User: The target is the YdhG-like domain-containing protein from Methanobacterium, and the binder is a nanobody, numbered straight along its chain.
Target: MKKLPLRVDVQEYLTSYDLPQKKIALKIRKKIFDIDSDLDEEIKWNNLTYRKKRPLFGIVIHKNHINLEFWQGTLLKDPDNLIEGTGKKIRHYKIRHYKIRNEDDINIHLEDFIKQAISLDSKP
Starting binder: QVQLQESGGGLVQAGGSLKLSCTASGLTSDDVTMGWFRQIARKKREFVASIVVLYGTTNYLDSVKGRFIISRDDAKNTLYLQMNSLKPEDTAVYYCAAVELYLLVSKESDFEYWGQGTQVTVSS

A model of the two together, with the target as the first chain:
Amino acid sequence: MKKLPLRVDVQEYLTSYDLPQKKIALKIRKKIFDIDSDLDEEIKWNNLTYRKKRPLFGIVIHKNHINLEFWQGTLLKDPDNLIEGTGKKIRHYKIRHYKIRNEDDINIHLEDFIKQAISLDSKP
Amino acid sequence: QVQLQESGGGLVQAGGSLKLSCTASGLTSDDVTMGWFRQIARKKREFVASIVVLYGTTNYLDSVKGRFIISRDDAKNTLYLQMNSLKPEDTAVYYCAAVELYLLVSKESDFEYWGQGTQVTVSS
Repeated sequence: MKKLPLRVDVQEYLTSYDLPQKKIALKIRKKIFDIDSDLDEEIKWNNLTYRKKRPLFGIVIHKNHINLEFWQGTLLKDPDNLIEGTGKKIRHYKIRHYKIRNEDDINIHLEDFIKQAISLDSKP
Repeated sequence: QVQLQESGGGLVQAGGSLKLSCTASGLTSDDVTMGWFRQIARKKREFVASIVVLYGTTNYLDSVKGRFIISRDDAKNTLYLQMNSLKPEDTAVYYCAAVELYLLVSKESDFEYWGQGTQVTVSS
């Protein structure tokens, strides 16, 4: 496995945030790449965005929390009702999010949602 | 819980050398940046050097470049500061610091964990 990539623009972007947000964002980012090292990472709309064939999810940093926004969020299986939002539409995507308030929210449930999102991309 | 303990301080003549050590416990991954700060009497604590453990990248205060070398022994989880060509103005309390980030940071506010400090005195 390659070392975790860290492009200069991503480093500058994350350095601009204060603790604890940059620490939490970096941990989410590492988890994403641990699950799939081939994701395309870009800064779009002042957020870290991740895609393969389609846009999959983005790290959205707020003052007191972070949302991992899922661009096919209404299609995620969520038996514990951990995904929030009403499915905001951008083009044909219905975006919902998983809220991260602290490091404890970076857990097996978040991993499952990331894996589900990536799996949806492999479909026609 | 993260704990940092400095050692190796002492009295040394100008032009001499000294090697500081910092043992760390409670760090759970290589996703850390470690560093050295110093507090010269009646001044704000200032950055000396840092190292991103995952990437090995380093940064130095301009006035110590070429004289001080930051390094880490991964097997012993120990951070070092080799201080050569010491000057009386290097006299300070030296602090080890750490933060669970894989970014090259140098601001005091970027570090979460601190040791108690070790005195370095350089006589003229």
The structures and the direction of every binding change here are computed predictions, and no measurement has confirmed them. What happens with the mutant D31E/L101I/L103F, which edits one residue in CDR1 and two in CDR3?

Model: It is predicted to strengthen binding, so all three edits are carried forward. E31 keeps D31's salt bridge with the target's K30. I101 gives up L19 but stays on K22, K23 and L26. F103 keeps L103's contacts with L6, Q11, L14 and L26 and adds V10, perhaps because a larger aromatic ring covers more of this greasy patch. Binder K107 also gains a salt bridge with target D18. The three edits came together, so none can take the credit alone.

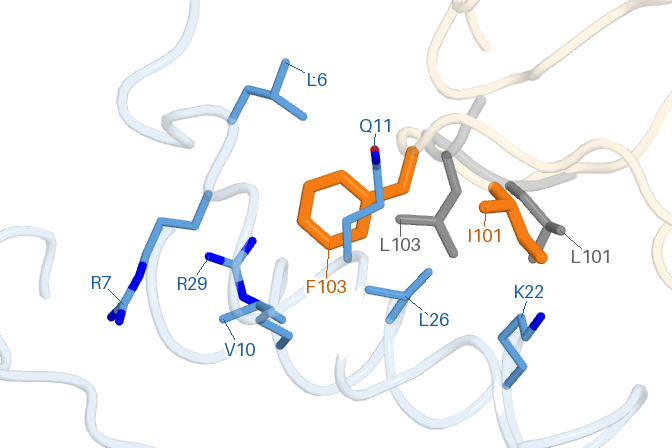
L103F and L101I near target L6, V10, Q11, K22 and L26, with old side chains gray, new ones orange and target residues blue. Only one of the repeated predictions is pictured each time, with dashes for its possible hydrogen bonds; some don't hold up in repeat predictions, and the text doesn't count them.

User: Next, Y55W/L104Y on the best design so far, one edit in CDR2 and one in CDR3?

Model: This mutant scores far below it, and neither edit is kept. The side chain of Y55 hydrogen-bonds to the backbone of target L4 and rests on L6. W55 loses both interactions and leans on K3, L4 and P5 instead. Y104 keeps the hydrogen bond that L104's backbone makes to Q11, while K107 loses its salt bridge with D18. The lost polar contacts may contribute, but they don't obviously explain so large a drop.

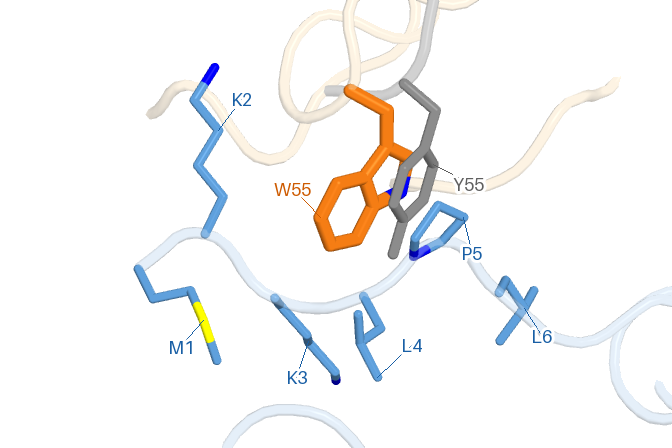
Y55W near target K3, L4, P5 and L6.

User: And V32K/Y55W/F103L, again on the best design so far?

Model: It comes out behind in the prediction, and the best design so far stands. K32 in CDR1 has no lasting contact with the target, and neither did V32. W55 now covers L4, P5 and L6, without tyrosine's hydrogen bond. L103 loses L6 and V10 and picks up T15. The backbone hydrogen bond from L104 to Q11 disappears too. Leucine's smaller surface at 103 is a plausible part of the loss, though three edits are mixed here.

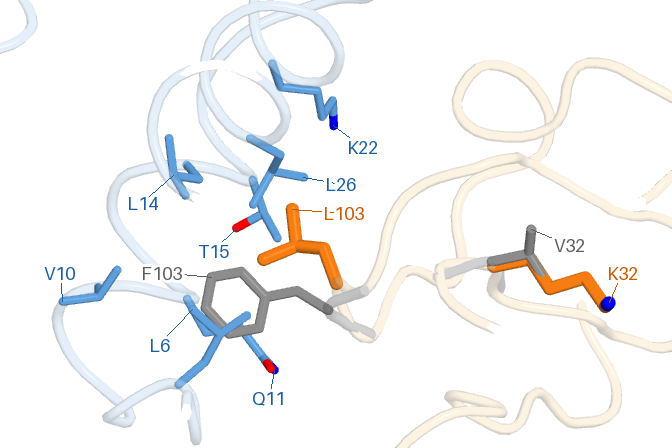
F103L and V32K near target L6, V10, Q11, L14, T15 and L26.

User: What about Y55F/F103L?

Model: The pair is predicted to weaken binding and is dropped. F55 still sits against the target's L6, but phenylalanine has no hydroxyl, so the hydrogen bond to the backbone of L4 goes. L103 keeps L6, Q11, L14 and L26 but loses V10. Nearby, I101 lets go of K22, and K107 no longer hydrogen-bonds to the backbone of T15. Less polar and less greasy contact would both fit the result, and the mutant can't separate them.

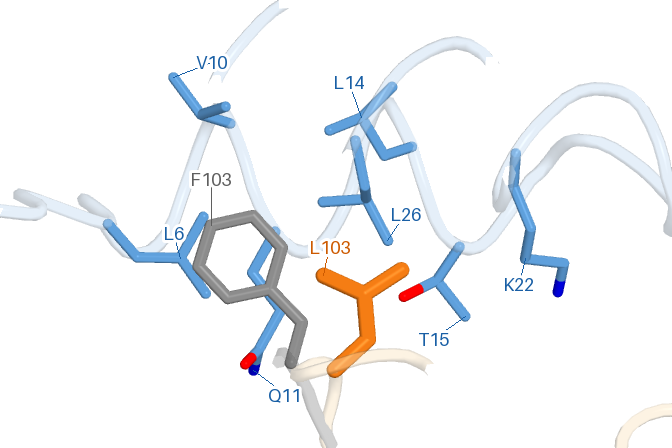
F103L near target L6, V10, Q11, L14 and L26.

User: Now E31D/Y55W/L104Y?

Model: This one scores above the best design so far and replaces it, so D31, W55 and Y104 are carried forward. D31 makes the same salt bridge with target K30 as E31 did. W55 gives up tyrosine's hydrogen bond but spreads over L4, P5 and L6, and Y104 keeps the backbone hydrogen bond to Q11. The earlier Y55W/L104Y mutant differs only in having E31, so aspartate is favored over glutamate in this setting. The contacts at 31 look alike, so they don't show why.

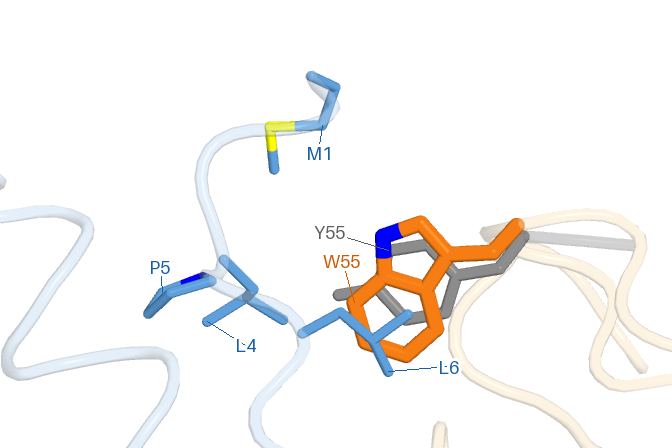
Y55W near target L4, P5 and L6.

User: On that new background, F103L/S106K/F111L, all in CDR3?

Model: It is predicted to weaken binding by a wide margin, and the edits are set aside. F103 touches L6, V10, Q11, L14, L26 and R29 on the target; L103 holds only Q11, L14 and L26. K106 merely grazes T15, and L111 brushes L19 much as F111 did. E100 also loses its salt bridge with K27. The shrunken greasy contact and the missing charge pair both fit the fall.

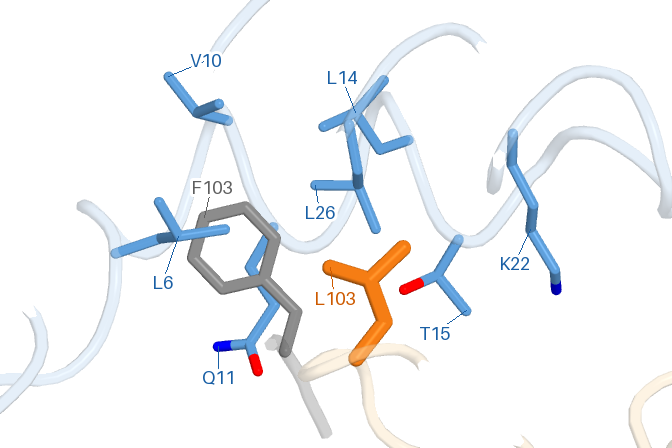
F103L near target L6, V10, Q11, L14, T15 and L26.

User: And F103L/S106K, with F111 left alone?

Model: Binding is again predicted to be far weaker, and the best design so far is unchanged. F111L is therefore not needed for a large loss. L103 keeps L6 and adds T15 but misses V10 and R29, while K106 finds no stable partner. E100 again loses K27, and the backbone of Y104 lets go of Q11. Leucine's smaller size is a likely contributor, but S106K changes alongside it.

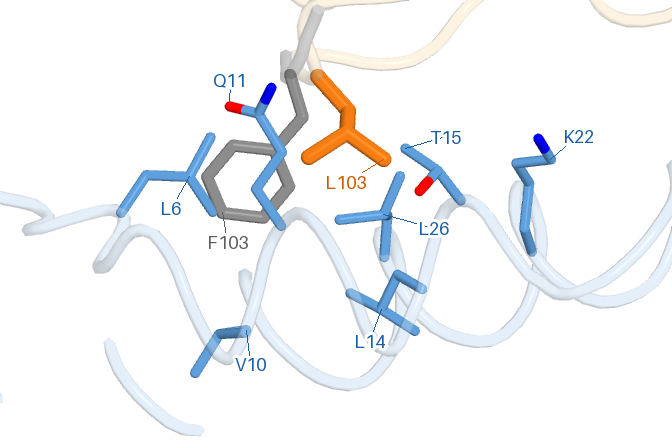
F103L near target L6, V10, Q11, L14, T15 and L26.

User: Try W55L/I101M/S109M?

Model: It falls far behind in the prediction, and nothing is kept. Before the edits, W55 covers target L4, P5 and L6, I101 covers K22, K23 and L26, and S109 only skims L19. The mutant has no reliably modelled position on the target, so its new contacts can't be read. Leucine offers less surface than tryptophan, which may matter at 55, but the three edits can't be told apart.

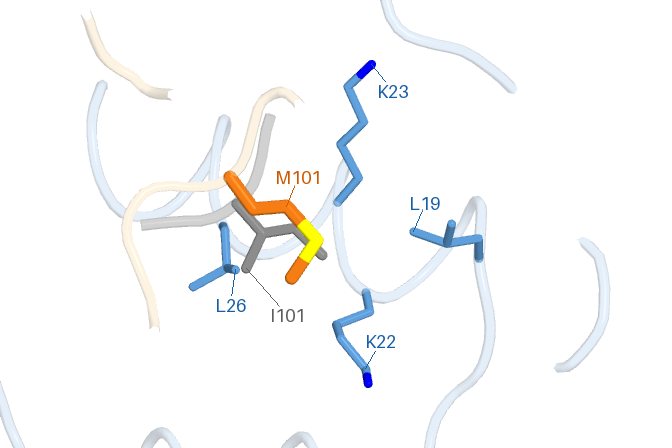
I101M near target L19, K22, K23 and L26.

User: Then Y102F/D110Y, both in CDR3?

Model: The mutant is predicted to destabilize the complex severely, so Y102 and D110 stay. Y102 lies against target L4, L26 and K30, and its side chain hydrogen-bonds to the backbone of L26. D110 forms a salt bridge with K22. Phenylalanine lacks the hydroxyl and tyrosine lacks the negative charge, so both polar links should be lost. No dependable pose is available to check this.

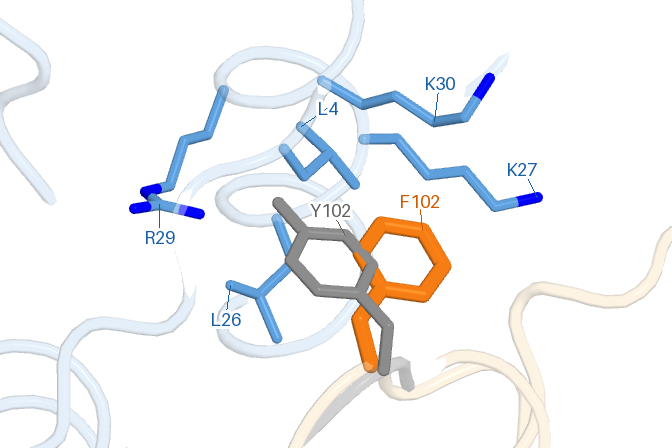
Y102F near target L4, L26 and K30, with the mutant laid onto the earlier design's pose.

User: Y102K/Y104K?

Model: This scores far below the best design so far, which remains in place. Y102 supplies the contacts just described, and Y104 hydrogen-bonds to Q11 through its backbone. Lysine removes both aromatic rings and adds positive charge to a surface that already presents K22, K23 and K30, so repulsion is a reasonable guess. The model doesn't settle on a binding position, so the guess can't be tested against contacts.

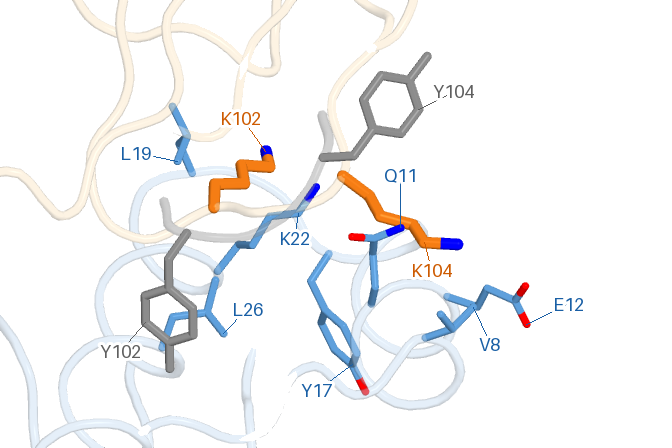
Y102K and Y104K near target Q11, E12, K22 and L26, with the mutant laid onto the earlier design's pose.

User: How does T33S/F103L do?

Model: Binding is predicted to drop sharply, and neither edit is adopted. Residue 33, in CDR1, has no lasting target contact as threonine or as serine. L103 touches L6, Q11, L14, K22 and L26 but loses V10 and R29. E100's salt bridge with K27 goes, as does K107's hydrogen bond to the backbone of T15. The smaller side chain at 103 is the more visible change, though T33S isn't cleared.

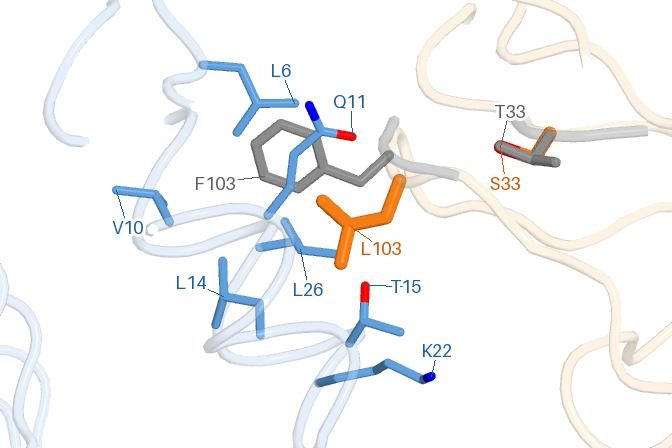
F103L and T33S near target L6, V10, Q11, L14, K22 and L26.

User: L54G/E100D, in CDR2 and CDR3?

Model: It comes out far behind, and both edits are discarded. L54 only skims the target's L4, whereas E100 forms a salt bridge with K27. Aspartate keeps the charge on a shorter side chain, so it may reach the lysine less well. Glycine removes the side chain at 54 altogether. With no trustworthy pose for the mutant, the shares of the two edits stay unknown.

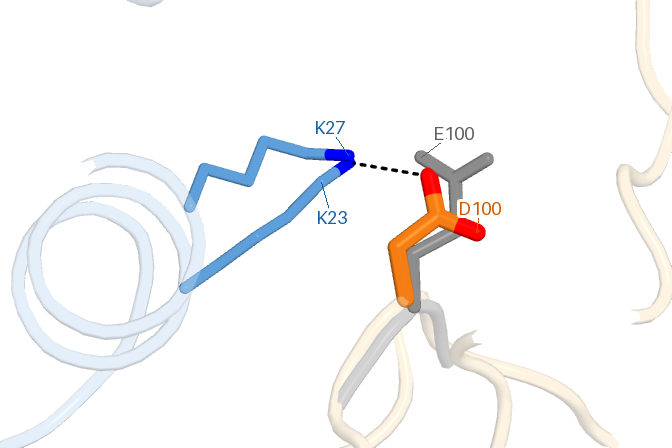
E100D near target K23 and K27.

User: L54F/V99N/Y102I?

Model: This mutant, too, is predicted to bind far more weakly, and the best design so far holds. V99 rests on the target's L19, a greasy contact that polar asparagine suits poorly. Isoleucine at 102 has neither the ring nor the hydroxyl that serves the backbone of L26. F54 replaces a residue that only grazed L4. The new placement is too uncertain to say which edit matters most.

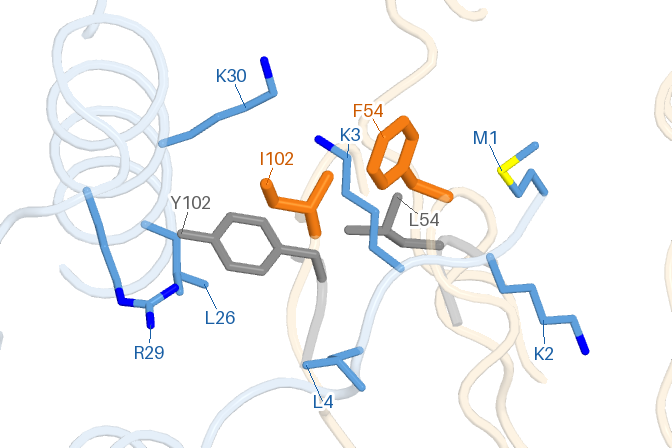
Y102I and L54F near target L4, L26 and K30.

User: And L54G/E100D/I101L?

Model: It lands far below the best design so far, and none of it is kept. This is the earlier L54G/E100D pair plus a return to leucine at 101, where I101 touches K22, K23 and L26. The added leucine doesn't rescue the pair. Aspartate's shorter reach toward K27 remains a possible reason, but the mutant again lacks a clear modelled pose.

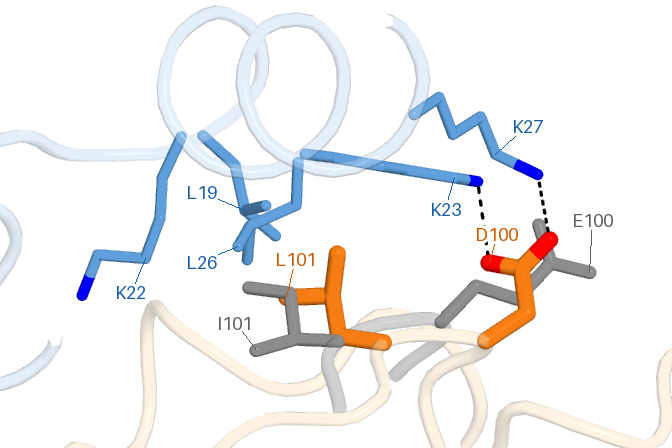
I101L and E100D near target L19, K22, K23, L26 and K27.

User: L54R/S106K?

Model: It is predicted to stabilize the complex, and it becomes the best design so far, with R54 and K106 carried forward. L54 barely met target L4; R54 lies firmly against it, probably helped by arginine's longer side chain, despite sitting near the like-charged K30. K106 has no steady contact, just like S106. The visible gain is at 54, but the edits weren't tried separately.

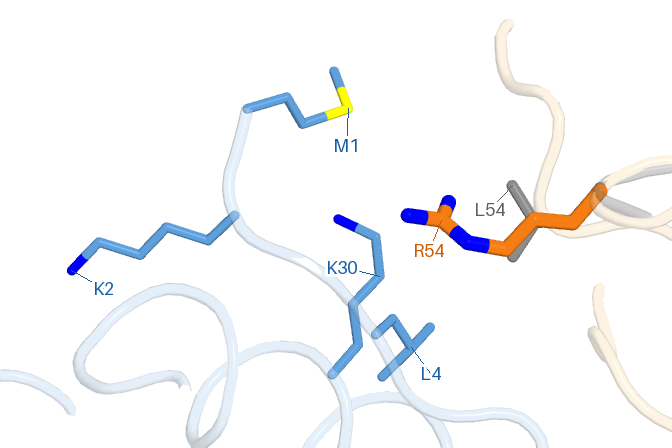
L54R near target L4 and K30.

User: On this design, T33S/F103L/F111L?

Model: The mutant scores below it, and the edits are not kept. L103 retains Q11, L14 and L26 but loses L6, V10 and R29. Y104 gains contacts with Q11 and T15 and a hydrogen bond to E12, while E100 loses K27 and I101 loses K22. The new contacts evidently don't make up for the losses, and the smaller residue at 103 may be part of the reason.

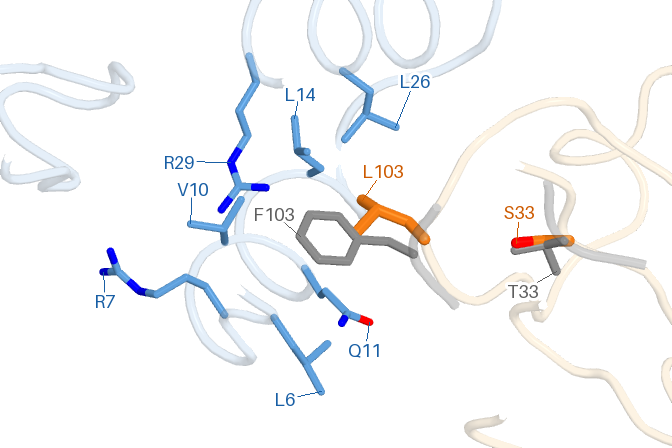
F103L and T33S near target L6, V10, Q11, L14, L26 and R29.

User: V32K/T33S/F103L?

Model: Predicted binding is essentially unchanged, so the best design so far stays. K32 and S33 have no steady contacts, L103 keeps only Q11 and L26, and E100 loses its salt bridge with K23. Y104 does gain contact with Q11. Those losses would suggest a weaker complex, so the contacts don't explain the tie.

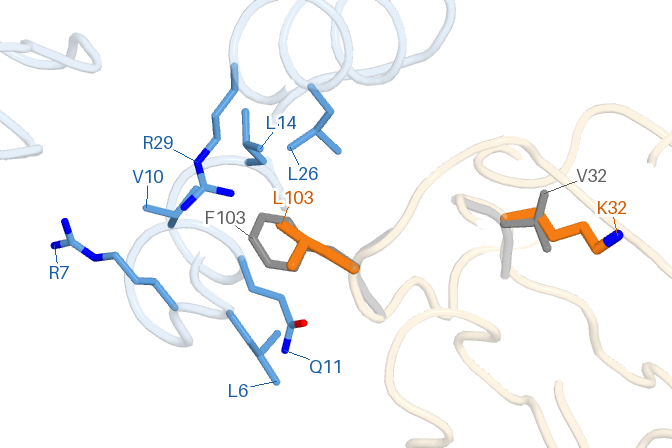
F103L and V32K near target L6, V10, Q11, L14, L26 and R29.

User: Which design finishes on top, and what does this target want from a binder?

Model: The L54R/S106K mutant does, and it is predicted to bind far better than the starting design, with moderate confidence in its modelled interface. Against the start it carries L54R, Y55W, L101I, L103F, L104Y and S106K.
Final binder: QVQLQESGGGLVQAGGSLKLSCTASGLTSDDVTMGWFRQIARKKREFVASIVVRWGTTNYLDSVKGRFIISRDDAKNTLYLQMNSLKPEDTAVYYCAAVEIYFYVKKESDFEYWGQGTQVTVSS

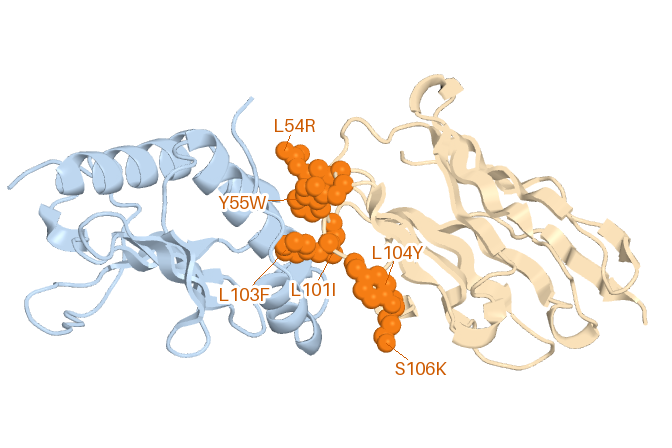
The whole final complex, target pale blue and binder pale orange, with side chains that differ from the start as orange spheres.

The predictions favor a greasy CDR3 center framed by acids. At 103, a large aromatic suits the patch of L6, V10, L14 and L26: F103L sat in six mutants that fell and one that tied, always with other edits, so the preference is likely but not absolute. Y102 looks valuable for its ring and its hydrogen bond to the backbone of L26; phenylalanine, lysine and isoleucine all came with large losses, each beside another edit. I101 and V99 add greasy contact with L26 and L19.

The target's lysines call for negative charge: D31 meets K30, E100 meets K23 and K27, D110 meets K22 and E112 meets K23. Aspartate is favored at 31, while at 100 it appeared only in losing pairs and triples. In CDR2, W55 can cover L4 and L6, but its value depended on the rest of the design, and R54 adds contact with L4. K106 has no visible role.

What to avoid, then, is trimming the residue at 103, giving up the acids that face lysines, or replacing Y102, above all with another positive charge.